Researcher: The target is a tail protein, with this sequence: MSLDDTAKEANIRDSLKKYMVDSIYTTEGIQLTFDKYLSTPSIQGHEVDKWVSINFGDMGLSELSIHDLTVICCTRKDGEGFKLAQLRDKVYKYLVDNTQTDGMARFPLYRSRATGTWTQLDGGFIVQEVMESRQFEADDGTKYKVLTVRLRFSSKV

The starting minibinder is: GLSVEELVEIAKEEFKDLDADDEDFVFLLQKRLFEFVNFYFLNYGYSDDDVREFLELMQKTYPDIEMDFYFDDGYYFLYVQKKQ

Computed backbone of the complex, before any changes:
Amino acid sequence: MSLDDTAKEANIRDSLKKYMVDSIYTTEGIQLTFDKYLSTPSIQGHEVDKWVSINFGDMGLSELSIHDLTVICCTRKDGEGFKLAQLRDKVYKYLVDNTQTDGMARFPLYRSRATGTWTQLDGGFIVQEVMESRQFEADDGTKYKVLTVRLRFSSKV
Amino acid sequence: GLSVEELVEIAKEEFKDLDADDEDFVFLLQKRLFEFVNFYFLNYGYSDDDVREFLELMQKTYPDIEMDFYFDDGYYFLYVQKKQ
């Protein structure tokens, strides 16, 4: 039995979720989904016209070397894509850090918790690169832009 | 555990410092509700119906505010806006 491997994957996913929740949802007030690609948040009777979808990539890696996140900025009722560009800018600022030599953000690593207590662990994640797509439009009129974020673990974050 | 009604009373006390005239009121309320719901309801045996009842009762205290939620990947996310 290897509780450490299971715990490491859970800690990684939860730490990345915490970063996105704290920044995009809590600080910016922007609705989030996870692993829902272009689906809107499922809120009965409400149309959500601006949201960000966080999609986890290669979650099978237990060695904490490289992880991909697909961050999809989504808008509706956005005729020229201006709201999408603004949304992309709000998201992008949490992926970069001009106080760092490489200009890229760092995400802390935490031990996952069940009741709201977070314990920061040694190390963290460094944004290695962000590949930005062009603007697309889905059949339902959703405009979207994909930021593919490659992260790597670093013992010195 | 606490009943939904007891949780409403706790939230009203914890939120009493929110200023309804603040231009950021709706944003601050959404943030406080997010923190509250995920602290008191998550992993304590409450159902989605309990969270819905909680928000319905909270709207009695904030009658000009529409509140709803969705659950995604281990979090209750709040949707809070002024009624049209």

Modeller: All structures and outcomes here are computed predictions, not measurements.

Researcher: The first trial puts tryptophan in place of binder Phe77, a second-strand residue resting against target Val21, Tyr25, Leu32 and Phe34. Is that an upgrade for binding?

Modeller: No, it's a predicted downgrade. No reliable bound arrangement emerges, perhaps because the larger ring fits this hydrophobic patch poorly.

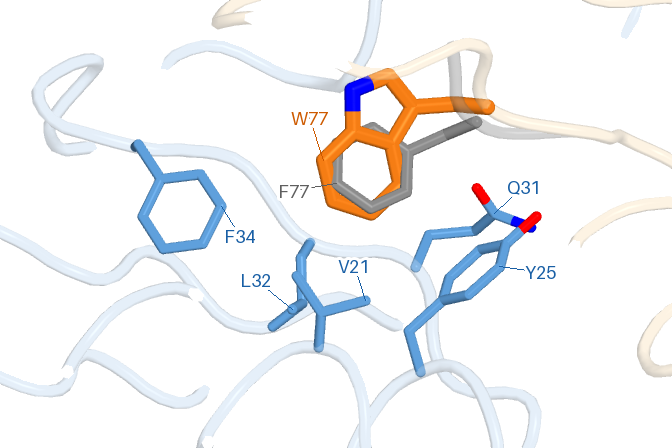
Tryptophan (orange) in place of binder Phe77 (gray), with target Val21, Tyr25, Gln31, Leu32 and Phe34 (blue). These views use one predicted model apiece and draw its polar contacts as dashes; some don't hold up in repeat predictions, and the text doesn't count them.

Researcher: Next the binder gets histidine in place of Gln30, which touches target Tyr25, and valine in place of Asp72. That first-strand aspartate touches target Thr33 and Phe34, hydrogen-bonds to the latter's backbone and forms a salt bridge with Lys36. In which direction does this push binding?

Modeller: Sharply downward in the prediction, with no dependable placement. Losing the salt bridge may matter, but neither swap is isolated.

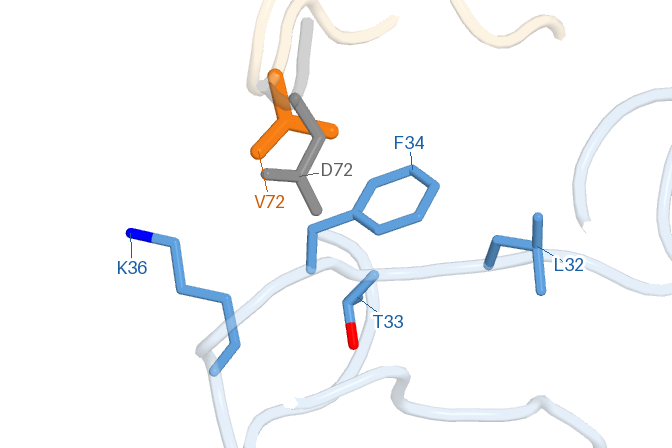
Valine in place of binder Asp72, with target Leu32, Thr33, Phe34 and Lys36.

Researcher: What is the expected outcome of serine in place of binder Asp68 and valine in place of Gln81? The aspartate lies against target Ile43 and His46, while the glutamine only grazes His46.

Modeller: Probably unchanged binding, so neither is kept. Serine brushes target Ile43, Gln44 and His46, and valine brushes His46. The aspartate seems dispensable.

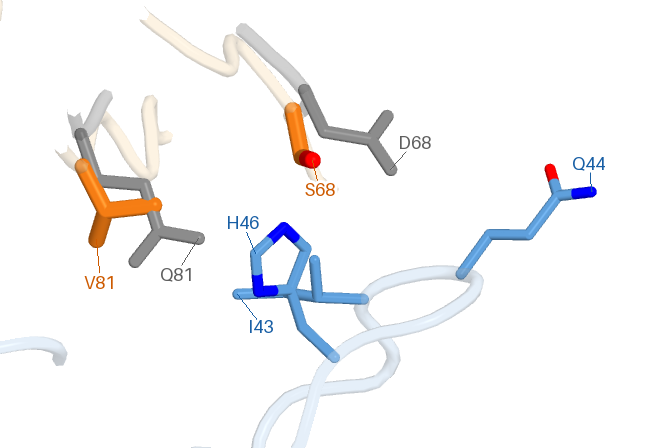
Serine and valine in place of binder Asp68 and Gln81, with target Ile43, Gln44 and His46.

Researcher: Take phenylalanine in place of both binder Asp72, the partner of target Lys36, and binder Tyr75, which leans on target Lys17 and Val21. Is this an improvement over the parent sequence?

Modeller: No, it's a large predicted step backward, leaving the docking uncertain. I suspect the lost acid again, though the missing tyrosine hydroxyl could contribute.

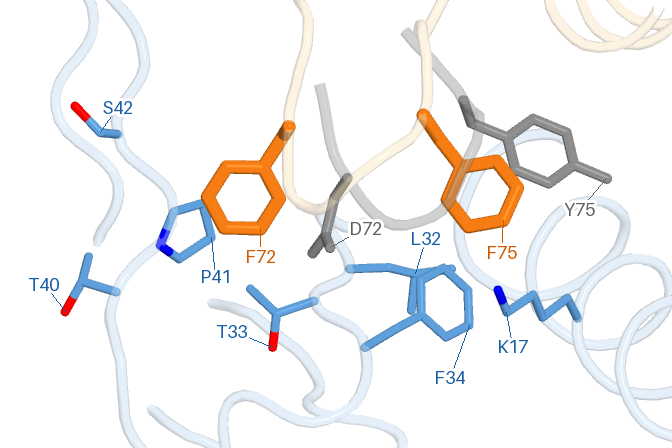
Phenylalanines in place of binder Asp72 and Tyr75, with target residues including Lys17, Thr33 and Phe34.

Researcher: Does tyrosine in place of that salt-bridging binder Asp72, alone, weaken the interaction?

Modeller: Yes, it greatly weakens the modelled interaction, and no convincing complex forms. This position alone can do the damage, probably because a neutral ring cannot replace the charge pairing with target Lys36.

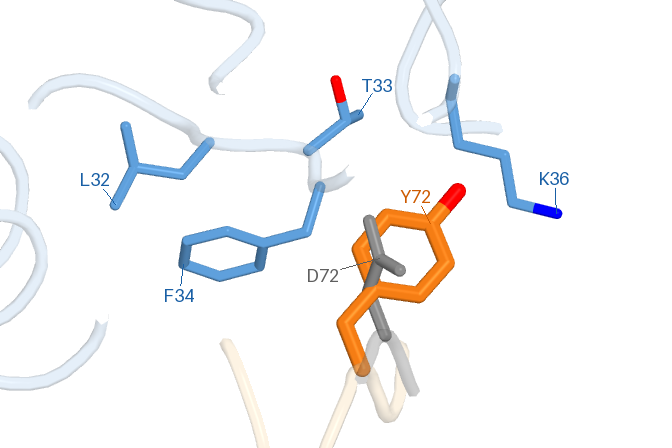
Tyrosine in place of binder Asp72, with target Leu32, Thr33, Phe34 and Lys36.

Researcher: Is isoleucine in place of binder Asp72, with tryptophan in place of Tyr75, an upgrade? The old residues meet the target around Lys36 and Lys17, respectively.

Modeller: No, it's a computed downgrade. Isoleucine still touches target Thr33 and Phe34 but lacks the salt bridge and backbone hydrogen bond. Tryptophan keeps target Val21 and trades Lys17 for Arg113 and Trp118. Apparently the new contacts don't repay the losses.

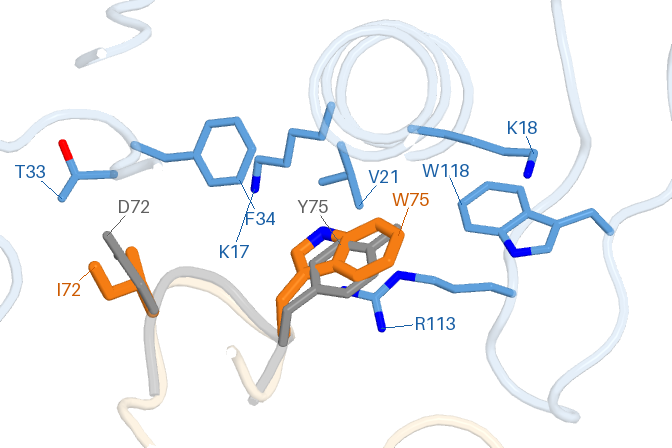
Isoleucine and tryptophan in place of binder Asp72 and Tyr75, with target residues including Val21, Phe34, Arg113 and Trp118.

Researcher: Binder Tyr70, on the first strand, hydrogen-bonds to target Gln31 and the Leu32 backbone, and nestles against Pro41 and Ile43. Which way does isoleucine in its place push binding?

Modeller: Downward, the prediction says, without a trustworthy pose. Isoleucine has neither ring nor hydroxyl, so packing and hydrogen bonding probably both suffer.

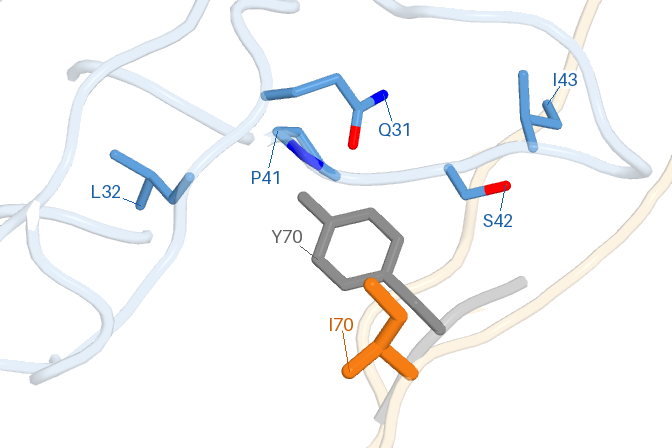
Isoleucine in place of binder Tyr70, with target Gln31, Leu32, Pro41, Ser42 and Ile43.

Researcher: What is expected from tyrosine in place of binder Phe27, which contacts target Thr27 and Gly29 from the second helix?

Modeller: Probably unchanged binding, so the parent sequence is still the original. Tyrosine retains those contacts and adds hydrogen bonds to the target backbone at Thr26 and Thr27. These may only offset the cost of displacing water.

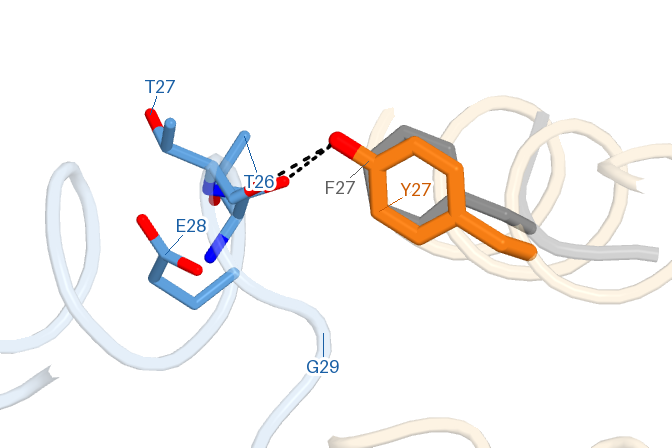
Tyrosine in place of binder Phe27, with target Thr26, Thr27, Glu28 and Gly29.

Researcher: Now histidine in place of that same Phe27 comes with alanine in place of binder Asp68, which rests on target Ile43 and His46. Is that an improvement?

Modeller: Yes, a predicted improvement, and both swaps enter the parent sequence. Histidine hydrogen-bonds to the target backbone at Thr26 and Thr27 and touches Glu28 and Gly29, while alanine skims Ile43 and His46. Tyrosine makes similar bonds without benefit, so those alone don't explain the gain, and neither swap can claim it.

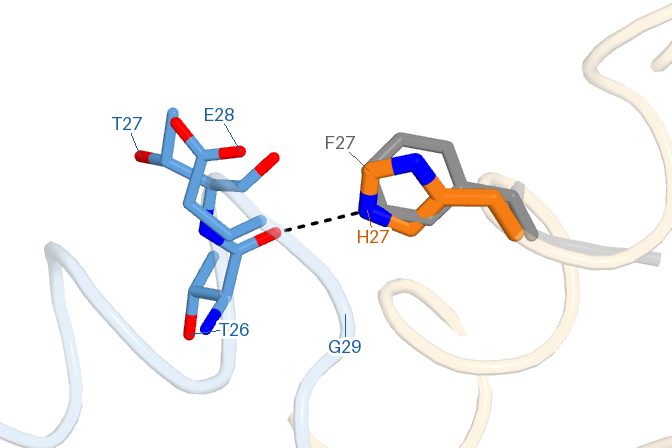
Histidine in place of binder Phe27, with target Thr26, Thr27, Glu28 and Gly29.

Researcher: Does glutamate in place of both binder Asp72 and Asp73 weaken the interaction? The former holds target Lys36 and the Phe34 backbone; the latter, in a loop, forms salt bridges with target Arg13 and Lys17.

Modeller: No, the modelled interaction tightens, and both are carried forward. The salt bridges survive, and binder Glu72 lies along target Thr33, Phe34 and Lys36, although binder Glu73 approaches the like-charged target Asp35. Extra reach with the same charge may help, at either position or both.

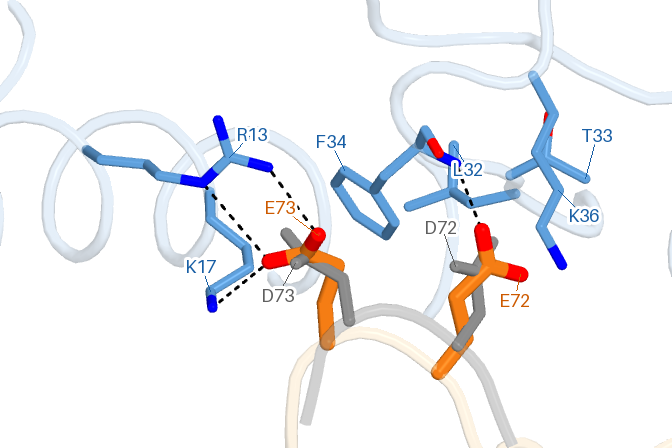
Glutamates in place of binder Asp72 and Asp73, with target Arg13, Lys17, Leu32, Thr33, Phe34 and Lys36.

Researcher: The next trial puts serine in place of binder His27, which bonds to the target Thr27 backbone and touches Glu28, and tyrosine in place of the binder's own Phe34, which meets target Val21 and Tyr25. Is it an upgrade?

Modeller: No, it's a steep predicted downgrade. Serine merely grazes target Gly29. The new tyrosine keeps target Tyr25, but both it and binder Tyr75 lose target Val21. Either swap could be responsible.

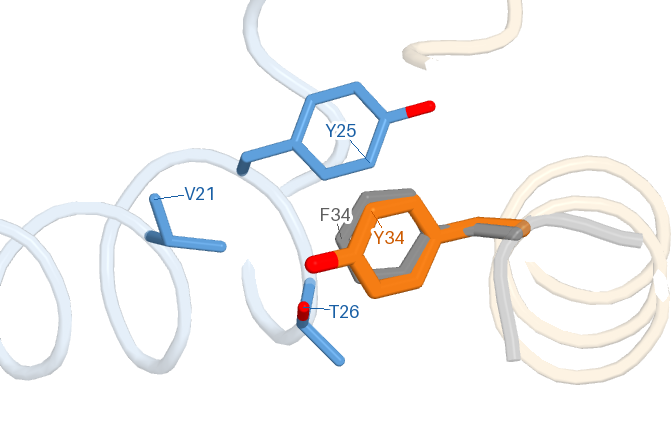
Tyrosine in place of binder Phe34, with target Val21, Tyr25 and Thr26.

Researcher: Where does binding go with valine in place of binder Glu73 and threonine in place of Tyr79? The glutamate pairs with target Arg13 and Lys17, and the second-strand tyrosine covers target Gln31, Ile43, His46 and Val48.

Modeller: Far downward, by prediction, with no settled pose. Removing a charge and a broad ring together plausibly loosens both sites.

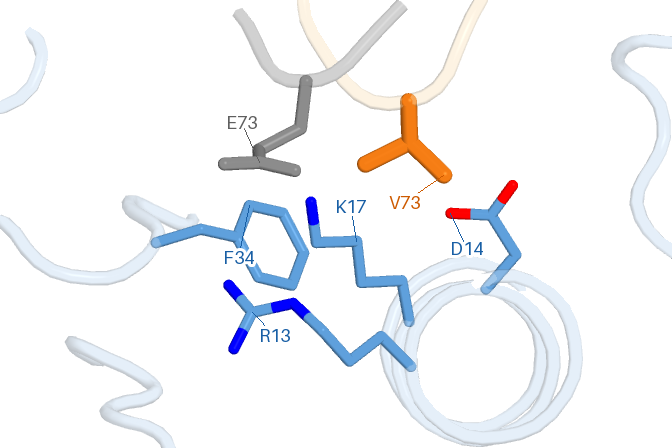
Valine in place of binder Glu73, with target Arg13, Asp14, Lys17 and Phe34.

Researcher: What is the expected outcome of arginine in place of that same Tyr79, plus glutamate in place of binder His27, the neighbour of target Thr27 and Glu28?

Modeller: Probably much diminished binding. Glutamate loses the backbone bond and hardly meets target Glu28, which may repel it. Arginine keeps target Ile43 and Val48 and bonds to the Glu47 backbone, but gives up Gln31 and His46. The two effects can't be separated.

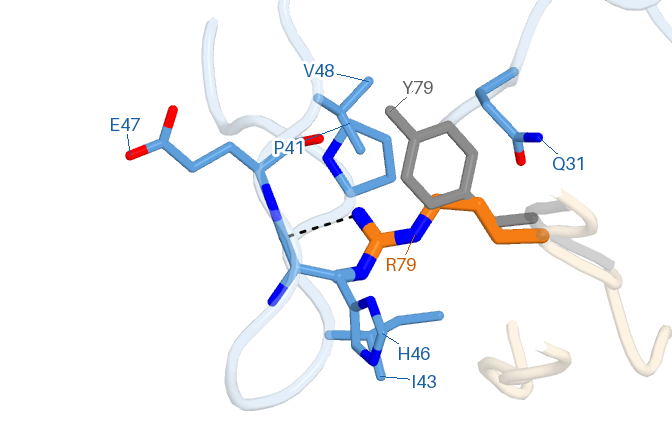
Arginine in place of binder Tyr79, with target Gln31, Pro41, Ile43, His46, Glu47 and Val48.

Researcher: Binder Glu66, on the first strand, touches target His46 and hydrogen-bonds to it. Is aspartate in its place an improvement?

Modeller: Yes, a computed improvement, and it joins the parent sequence. Aspartate keeps the hydrogen bond without the packing, and binder Tyr70 gains packing against target Gln31. The shorter acid may make the bond with less flexibility to give up.

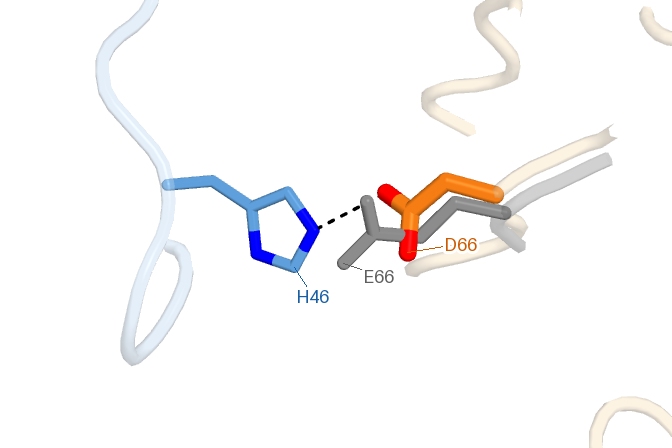
Aspartate in place of binder Glu66, with target His46.

Researcher: Does arginine in place of binder Glu73, with proline in place of Phe77, weaken the interaction? The acid pairs with target Arg13 and Lys17, and the ring sits on target Val21, Tyr25 and Phe34.

Modeller: Yes, the predicted interaction weakens severely, and the binder has no clear placement. Arginine would face positive charges, and proline could disrupt the strand while removing the ring.

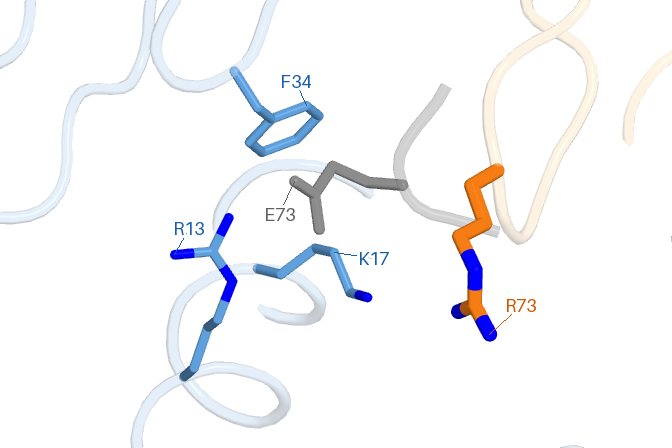
Arginine in place of binder Glu73, laid onto the earlier design's pose, with target Arg13, Lys17 and Phe34.

Researcher: Is methionine in place of binder Ile65, a first-strand residue without lasting target contact, an upgrade?

Modeller: No, it's a predicted sideways move and isn't kept. Methionine makes no consistent contact either, which probably explains it.

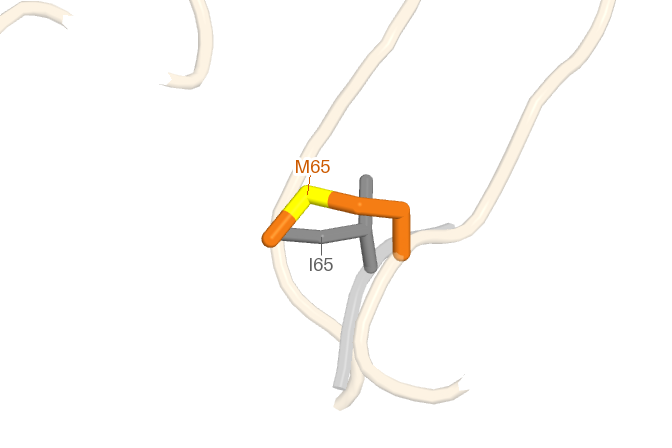
Methionine in place of binder Ile65, with no target residue close enough to draw.

Researcher: Which design is best overall?

Modeller: The one carrying His27, Asp66, Ala68, Glu72 and Glu73, predicted to bind far better than the start, with a confidently modelled interface: GLSVEELVEIAKEEFKDLDADDEDFVHLLQKRLFEFVNFYFLNYGYSDDDVREFLELMQKTYPDIDMAFYFEEGYYFLYVQKKQ

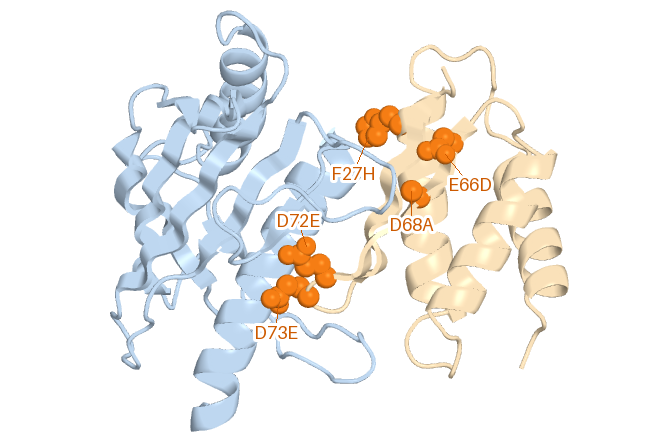
The final complex, with the target pale blue, the binder pale orange and changed side chains as orange spheres.

Researcher: What does this target want from a binder?

Modeller: The predictions favor acids at binder positions 72 and 73, best as a glutamate pair, facing target Lys36, Arg13 and Lys17. They also favor aromatic packing: binder Phe34, Tyr75 and Phe77 around target Val21, and binder Tyr70 and Tyr79 by target Gln31 and Ile43. A short acid at binder 66 suits target His46, and binder His27, bonding to the target backbone, does well together with Ala68.

They disfavor hydrophobic or aromatic residues at binder 72, tryptophan at 77 and isoleucine at 70. Losing the acid at 73 or the rings at 27 and 79 also looks risky, though that evidence comes only from paired swaps.